# Fitting a helical minibinder to a MarR-type helix-turn-helix protein

A cysteine on the loop between two strands marks one end of this site, and arginines and a lysine spread across those strands and the neighboring helices. The target is an HTH marR-type domain-containing protein from Propionibacteriaceae, and the binder has 83 residues. Every structure and outcome here is a computed prediction, untested by experiment.

Target sequence: MTEDSTVWLDNHWLDDHQQRVWRLWLEVSTTLPAILNRQLSRDSQLSVQDFEVLVRLSETDGGEMRVVALAERMRWERSRLSHHLTRMEKRGLIERRVCCSDGRGAIIHLTNPGMAALRQAAPGHAALVRRIVFGGLNRGHLDELEAFLSRIRQSLAKEDNANPADLS

Starting binder: NEGEEPSEVELELLEYLLDMIREFAEYAEEMDLEEKEEDVKIIIRYIRQMIEEVKNEKLKEFLRALKKILEEYLEELRRRRRQ

Folding the sequences together gives this model.
Amino acid sequence: MTEDSTVWLDNHWLDDHQQRVWRLWLEVSTTLPAILNRQLSRDSQLSVQDFEVLVRLSETDGGEMRVVALAERMRWERSRLSHHLTRMEKRGLIERRVCCSDGRGAIIHLTNPGMAALRQAAPGHAALVRRIVFGGLNRGHLDELEAFLSRIRQSLAKEDNANPADLS
Amino acid sequence: NEGEEPSEVELELLEYLLDMIREFAEYAEEMDLEEKEEDVKIIIRYIRQMIEEVKNEKLKEFLRALKKILEEYLEELRRRRRQ
């Protein structure tokens, strides 16, 4: 391998700055969920996944959502979601219902204990996110972050449409 | 509706029920008797709701038979816990 070959390879890889940013991205995307999950588990009886289910239900009219719709929103396989919902139902956080007459099928209903658990956990969780992710950011930082994340999200959606969730 | 074939929503409900039972069976050997009882009660409750909501009579009959099997299993779990 000559010096020219090495330079050619360098031109096709991430540059030094891109590589630093990429490594930071990977570190943050691994570390942040772990920290959030530990805080939720310590300060409440909820996992991050429990919390996300409860939040999505709370944002619907009547605190109800089709199981199929929840699985799509969370990007979970139905069997994995079924297992998780059984654990939540045993704890009284949600209730699965059957609505055959209007064609909705299997429905997840947010219980009063589930709403109470969400209300108890939400302030501390939000405070942690605010401190870790948004602490020290001004409006200009937030605008740039939003633009960056929006562009990445759009690129991910294009890739997802080109290669649907089909295992290969 | 009263036909010989379940509707699409009725088949979706059945498919989800089978998912619940399969997940229970996969984890059952790792559960103690109390855990098994709690999971089985949730499955029975779901079946009970299906029986109330489903119109297809052959499916209802299947659900009643399945519910009876699970109720007998539940009583066995309760008996073993009392031992």

Each variant is built on the baseline, meaning the best design so far, and compared with it. All replacements are in the binder.

## 1. E12F, M20F, Q49M and E53L

On helix 1, E12 forms a salt bridge with target R66, while M20 grazes target S82 and R96. On helix 2, Q49 hydrogen-bonds to the target backbone at R96 and V98, E53 does so at C100, and both lie against V98.

When these replacements are introduced, the predicted complex is far weaker, with no reliable binding geometry. Losing several polar anchors is a plausible cause, though no single change can be blamed.

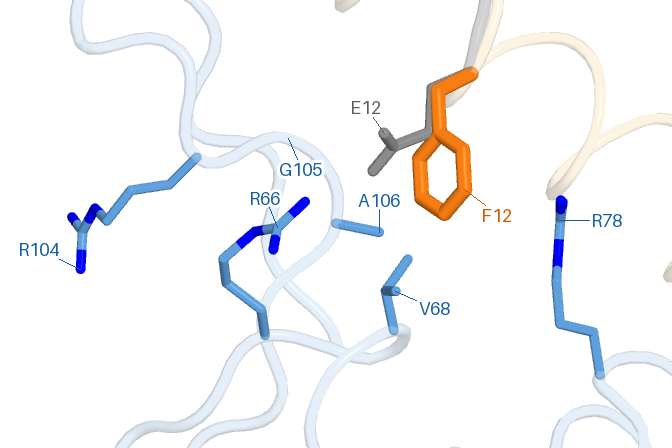
E12F near target R66 and V68, with the variant laid onto the earlier design's pose and the old side chain gray, the new one orange and target residues blue. Dashes in these pictures mark polar contacts in a single prediction; the discussion ignores those that don't recur across predictions.

## 2. M20V, Y27L, R45Y and Q49W

Y27 on helix 1 rests against target H83, and R45 on helix 2 pairs with target E89 and E95. M20 and Q49 both lie by target R96.

When this set is modeled, the complex is greatly destabilized and its arrangement is uncertain. Tyrosine cannot supply arginine's charge, and tryptophan may fit poorly where glutamine meets the strand backbone.

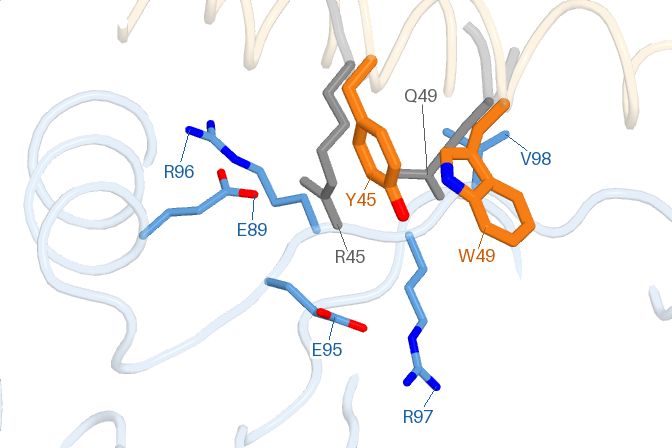
Q49W and R45Y beside target E89, E95, R96 and V98.

## 3. L13K and E15K

Both sit on helix 1, where L13 touches target V98, C100, G105 and A106, and E15 forms a salt bridge with target R78.

The likely effect is that binding gets much weaker, and no dependable complex emerges. One lysine would face an uncharged patch and the other an arginine, so either could be responsible.

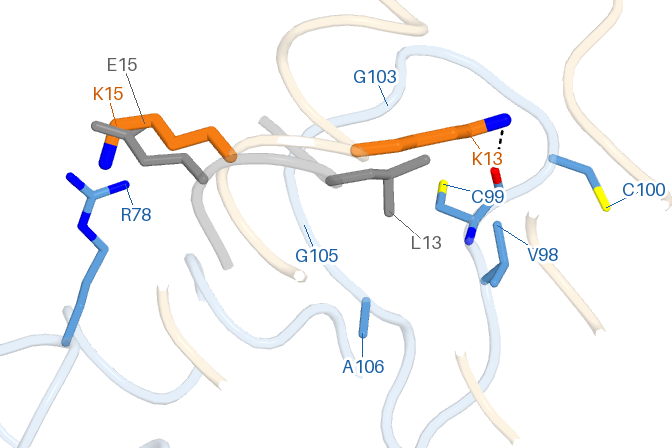
L13K and E15K with target R78, V98, C100 and A106.

## 4. E15D, Y16L, D19W and R45L

E15 and D19 both pair with target R78. Between them on helix 1, Y16 contacts target V67, S82 and A106 and hydrogen-bonds to R96. R45 bridges to target E89 and E95.

Once these changes are introduced, the design becomes a weaker predicted binder that cannot be placed with confidence. Removing charge partners on both helices may explain it.

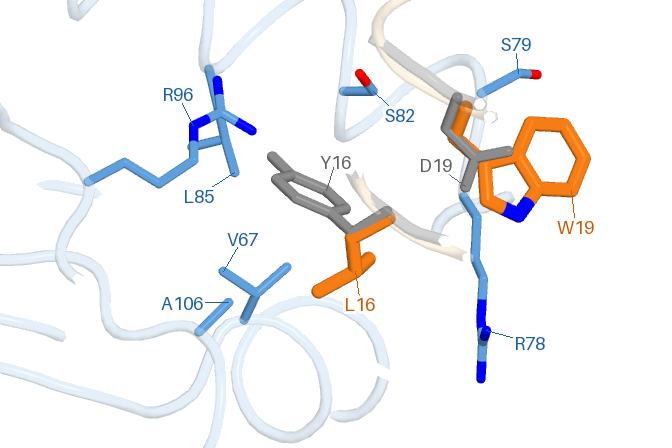
Y16L and D19W near target V67, R78, S82 and R96.

## 5. Y16E and L77V

Y16 lies against target V67, S82, R96 and A106. L77, on helix 3, has no lasting contact with the target.

This variant is predicted to bind more strongly than the baseline, and both replacements carry forward. E16 still touches V67 and A106, but now forms salt bridges with target R78 and R96 and a hydrogen bond to S82. Binder Y46 also settles against R96, while V77 stays off the interface. A carboxylate between arginines is the likely benefit, although this pair alone cannot establish that.

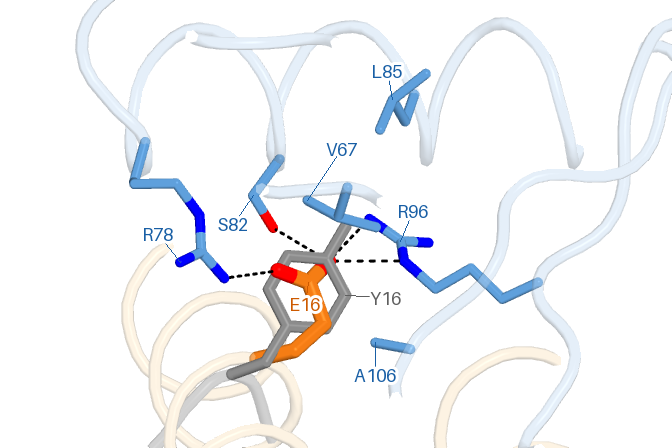
Y16E among target V67, R78, S82, R96 and A106.

## 6. V9Y, M20Q, E35D and Y46K

V9, early in helix 1, touches target C100 and G103, and M20 now leans on target R96. On helix 2, E35 brushes target K90, and Y46 covers R96 and V98.

When these are introduced, the modeled complex is much weaker and has no well-defined geometry. Tyrosine may crowd the loop, and lysine would put positive charge beside R96.

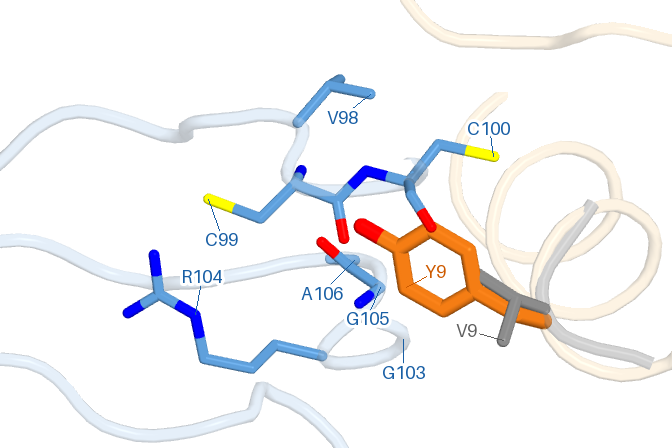
V9Y beside target C100 and G103, with the variant laid onto the earlier design's pose.

## 7. E53W

E53 on helix 2 lies against target V98 and C100.

When tryptophan is modeled here, the complex is destabilized. W53 keeps those contacts and hydrogen-bonds to the target backbone at C99 and C100, but binder V9 loses touch with C100. The bulky ring may disturb how the loop sits against helix 1.

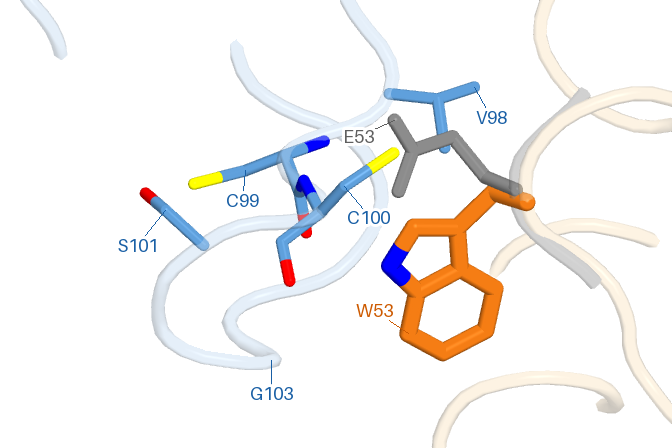
E53W next to target V98, C99 and C100.

## 8. V9I, L13T, M20W and E53L

V9, L13 and E53 surround target C100, and M20 contacts target R96.

The likely effect is that binding gets far weaker, with no trustworthy placement of the binder. Reshaping the loop contacts while adding a large ring near R96 may disrupt the fit, but the effects cannot be separated.

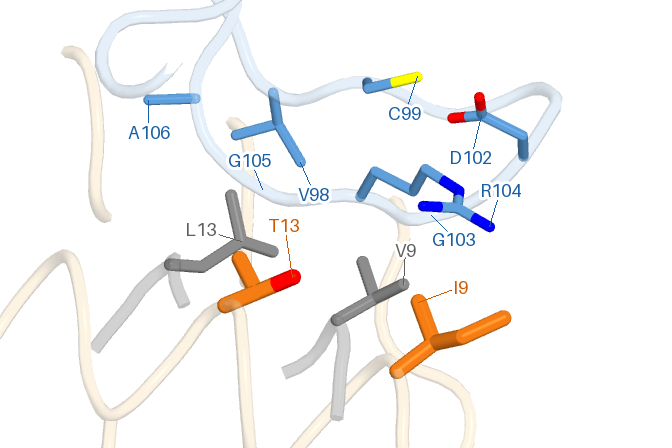
L13T and V9I near target V98, G103, G105 and A106.

## 9. E16Y

This restores the original tyrosine while keeping V77. E16 currently engages target R78, R96 and S82 and touches V67 and A106.

Once tyrosine returns, the design becomes a much weaker predicted binder. Y16 hydrogen-bonds to R96, but the glutamate's salt bridges disappear, and binder M20 and Y46 lose contact with R96. A new bridge from binder E38 to target K90 does not compensate. This isolates position 16 and supports glutamate as the source of the gain in variant 5.

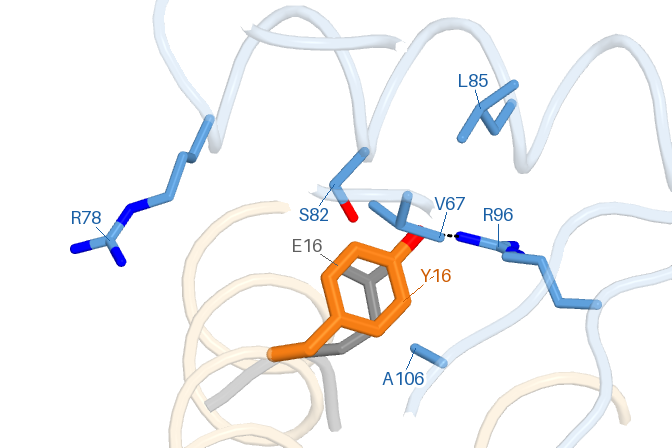
E16Y among target V67, R78, S82 and R96.

## 10. L13A

L13 sits against target V98, C100, G105 and A106.

The alanine variant is predicted to bind more strongly and becomes the baseline. A13 only skims V98, C100 and A106, while binder E53 gains a hydrogen bond to the C100 backbone. Less bulk may let the loop settle more comfortably. Lysine and threonine appeared here only alongside other changes, so they say little about size.

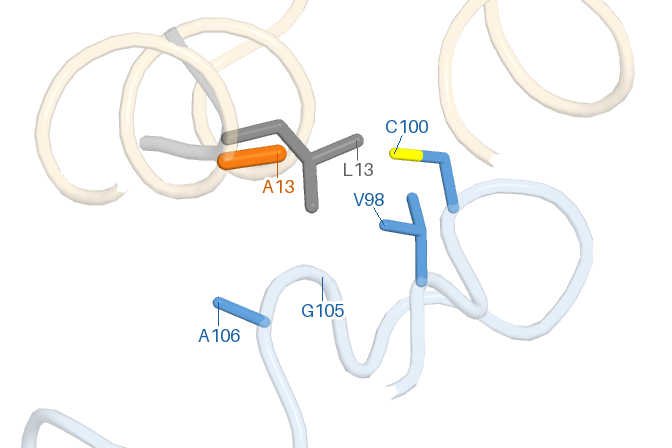
L13A facing target V98, C100, G105 and A106.

## 11. D39S

D39 on helix 2 forms a salt bridge with target K90.

When serine is introduced, the predicted complex is essentially no different, so D39 stays. S39 hydrogen-bonds to the same lysine, suggesting that a neutral polar partner is enough.

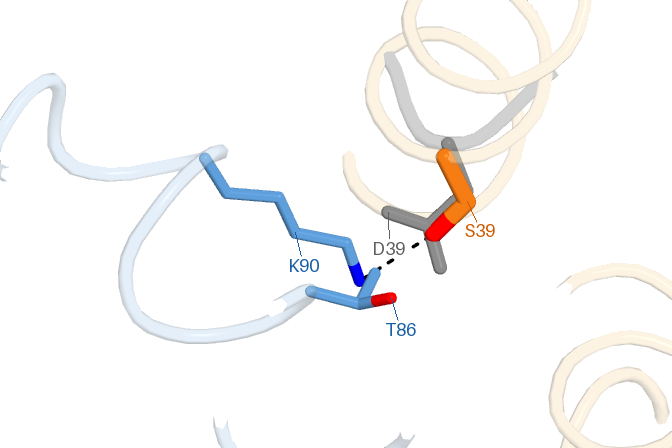
D39S beside target T86 and K90.

## 12. I42L

I42 on helix 2 rests against target E89 and K90.

When leucine is modeled, the complex is about as stable as before, and I42 is retained. L42 touches the same residues, although binder E38 loses contact with K90. Either isomer seems able to cover the nonpolar stems of these charged side chains.

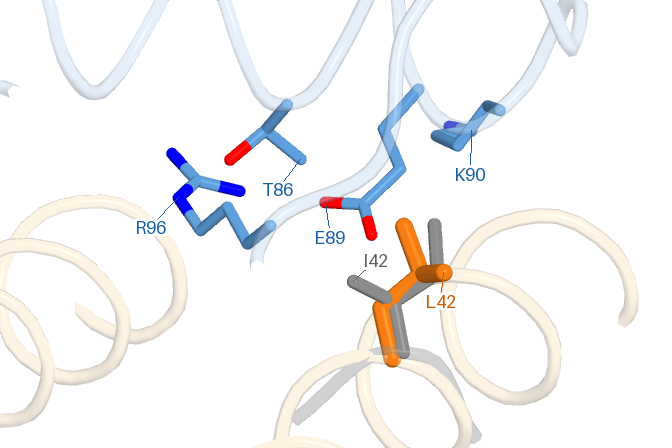
I42L next to target E89 and K90.

## 13. M20N

M20 lies against target R96, which also pairs with binder E16.

The likely effect of asparagine is that binding gets much weaker. N20 hydrogen-bonds to R96, and binder E38 loses contact with K90. That loss was harmless in variant 12, so the likelier cause is giving up methionine's flexible, nonpolar cover for the arginine.

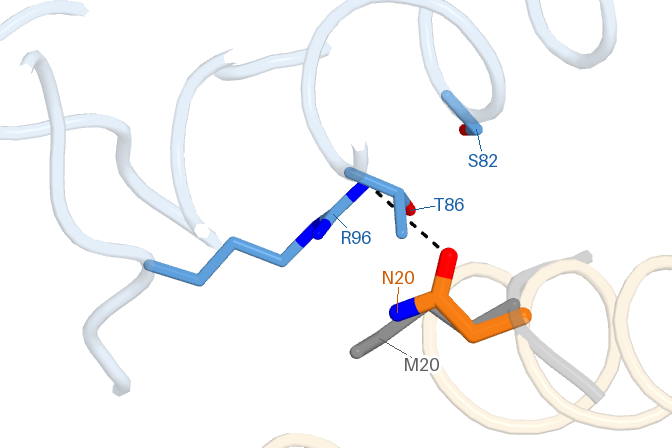
M20N with target S82, T86 and R96.

## 14. Y46Q and E53M

Y46 covers target R96 and V98. E53 now runs along target V98, C99 and C100 and hydrogen-bonds to C100 and S101.

Once both are replaced, the design becomes a far weaker predicted binder with no settled orientation. Losing the aromatic surface, the loop hydrogen bonds or both could account for it.

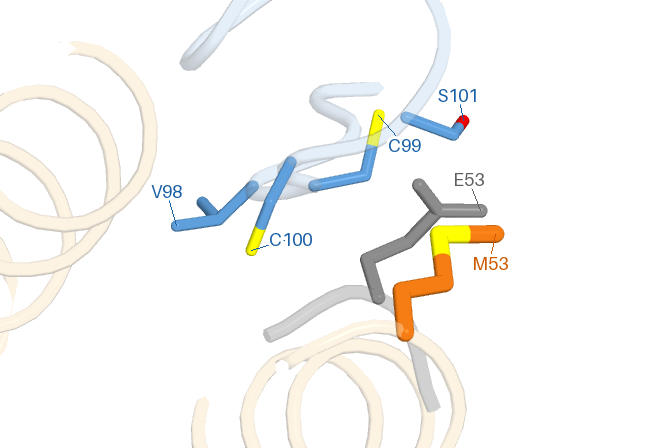
E53M beside target V98, C99, C100 and S101.

## 15. V9A, D19I, Y27H and L63A

V9 touches target C100 and G103, and Y27 touches target H83. D19 now only grazes target R78, S79 and S82. L63 on helix 3 makes no persistent target contact.

This variant is predicted to bind more strongly, and all four replacements carry forward. A9 and H27 keep their predecessors' partners, I19 lies against R78, and A63 remains off the interface. Nonpolar contact with the arginine or less bulk near the loop might help, but neither is tested alone.

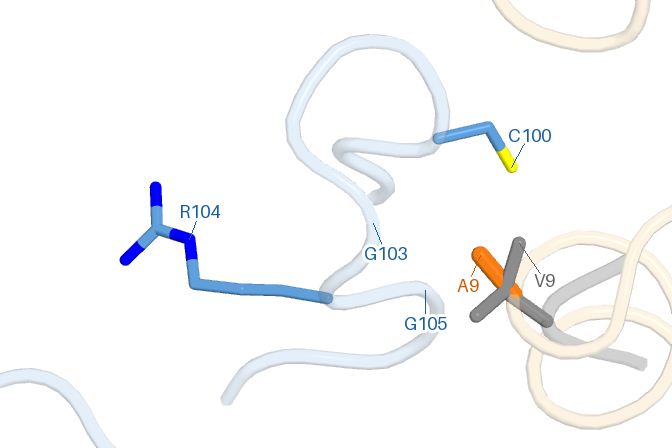
V9A beside target C100, G103, R104 and G105.

## 16. N1G, I42L, Y46F and E53K

N1 sits at the binder's terminus with no stable target contact. I42 touches target E89 and K90, Y46 covers R96 and V98, and E53 follows V98 through C100, hydrogen-bonding to the C100 backbone.

When these are introduced, the predicted complex is about as tight as before, and the baseline stands. G1 stays clear and L42 keeps the same partners. F46 additionally reaches target A106, and binder E16 lies closer against R96, while K53 retains only V98. Gains and losses may cancel, but the tyrosine hydroxyl and the E53 hydrogen bond both appear dispensable in this combination.

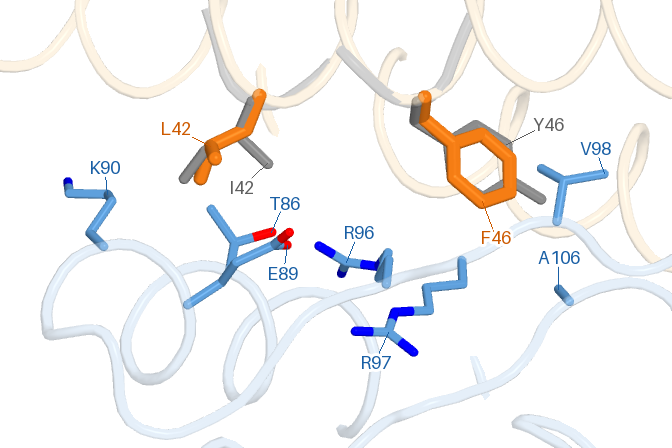
Y46F and I42L near target E89, K90, R96, V98 and A106.

## The resulting design

The best design is variant 15, which carries V9A, L13A, Y16E, D19I, Y27H, L63A and L77V. It is predicted to bind far better than the start, with a confidently modeled interface.

Final binder: NEGEEPSEAELEALEELLIMIREFAEHAEEMDLEEKEEDVKIIIRYIRQMIEEVKNEKLKEFARALKKILEEYLEEVRRRRRQ

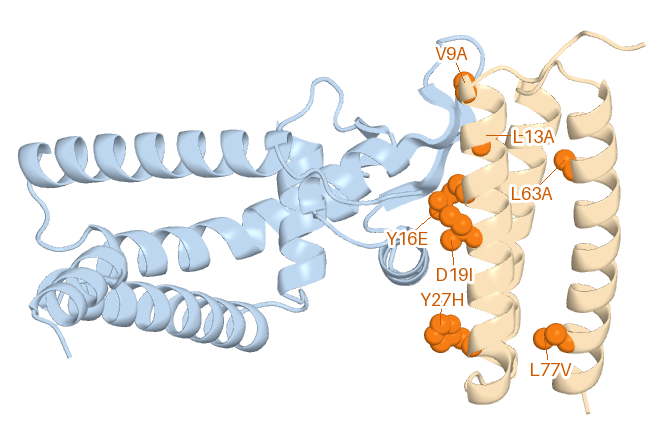
The whole final complex, with the target pale blue, the binder pale orange and side chains that differ from the start shown as orange spheres.

## What this target wants

The predictions most clearly favor glutamate at binder position 16, between target R78 and R96, methionine at 20 against R96, and a small alanine at 13 facing the strands and loop. A9, I19 and H27 are favored only as part of a group.

The best model also keeps binder E12 and E15 opposite target R66 and R78, R45 opposite E89 and E95, and Q49 bonded to the strand backbone, though none was changed alone. An aromatic ring at 46 appears to suit target R96 and V98. Position 39 accepts aspartate or serine, and 42 accepts isoleucine or leucine.

The predictions argue against tyrosine at 16, asparagine at 20 and tryptophan at 53, where glutamate follows the target's cysteine loop. They also discourage stripping several polar anchors at once.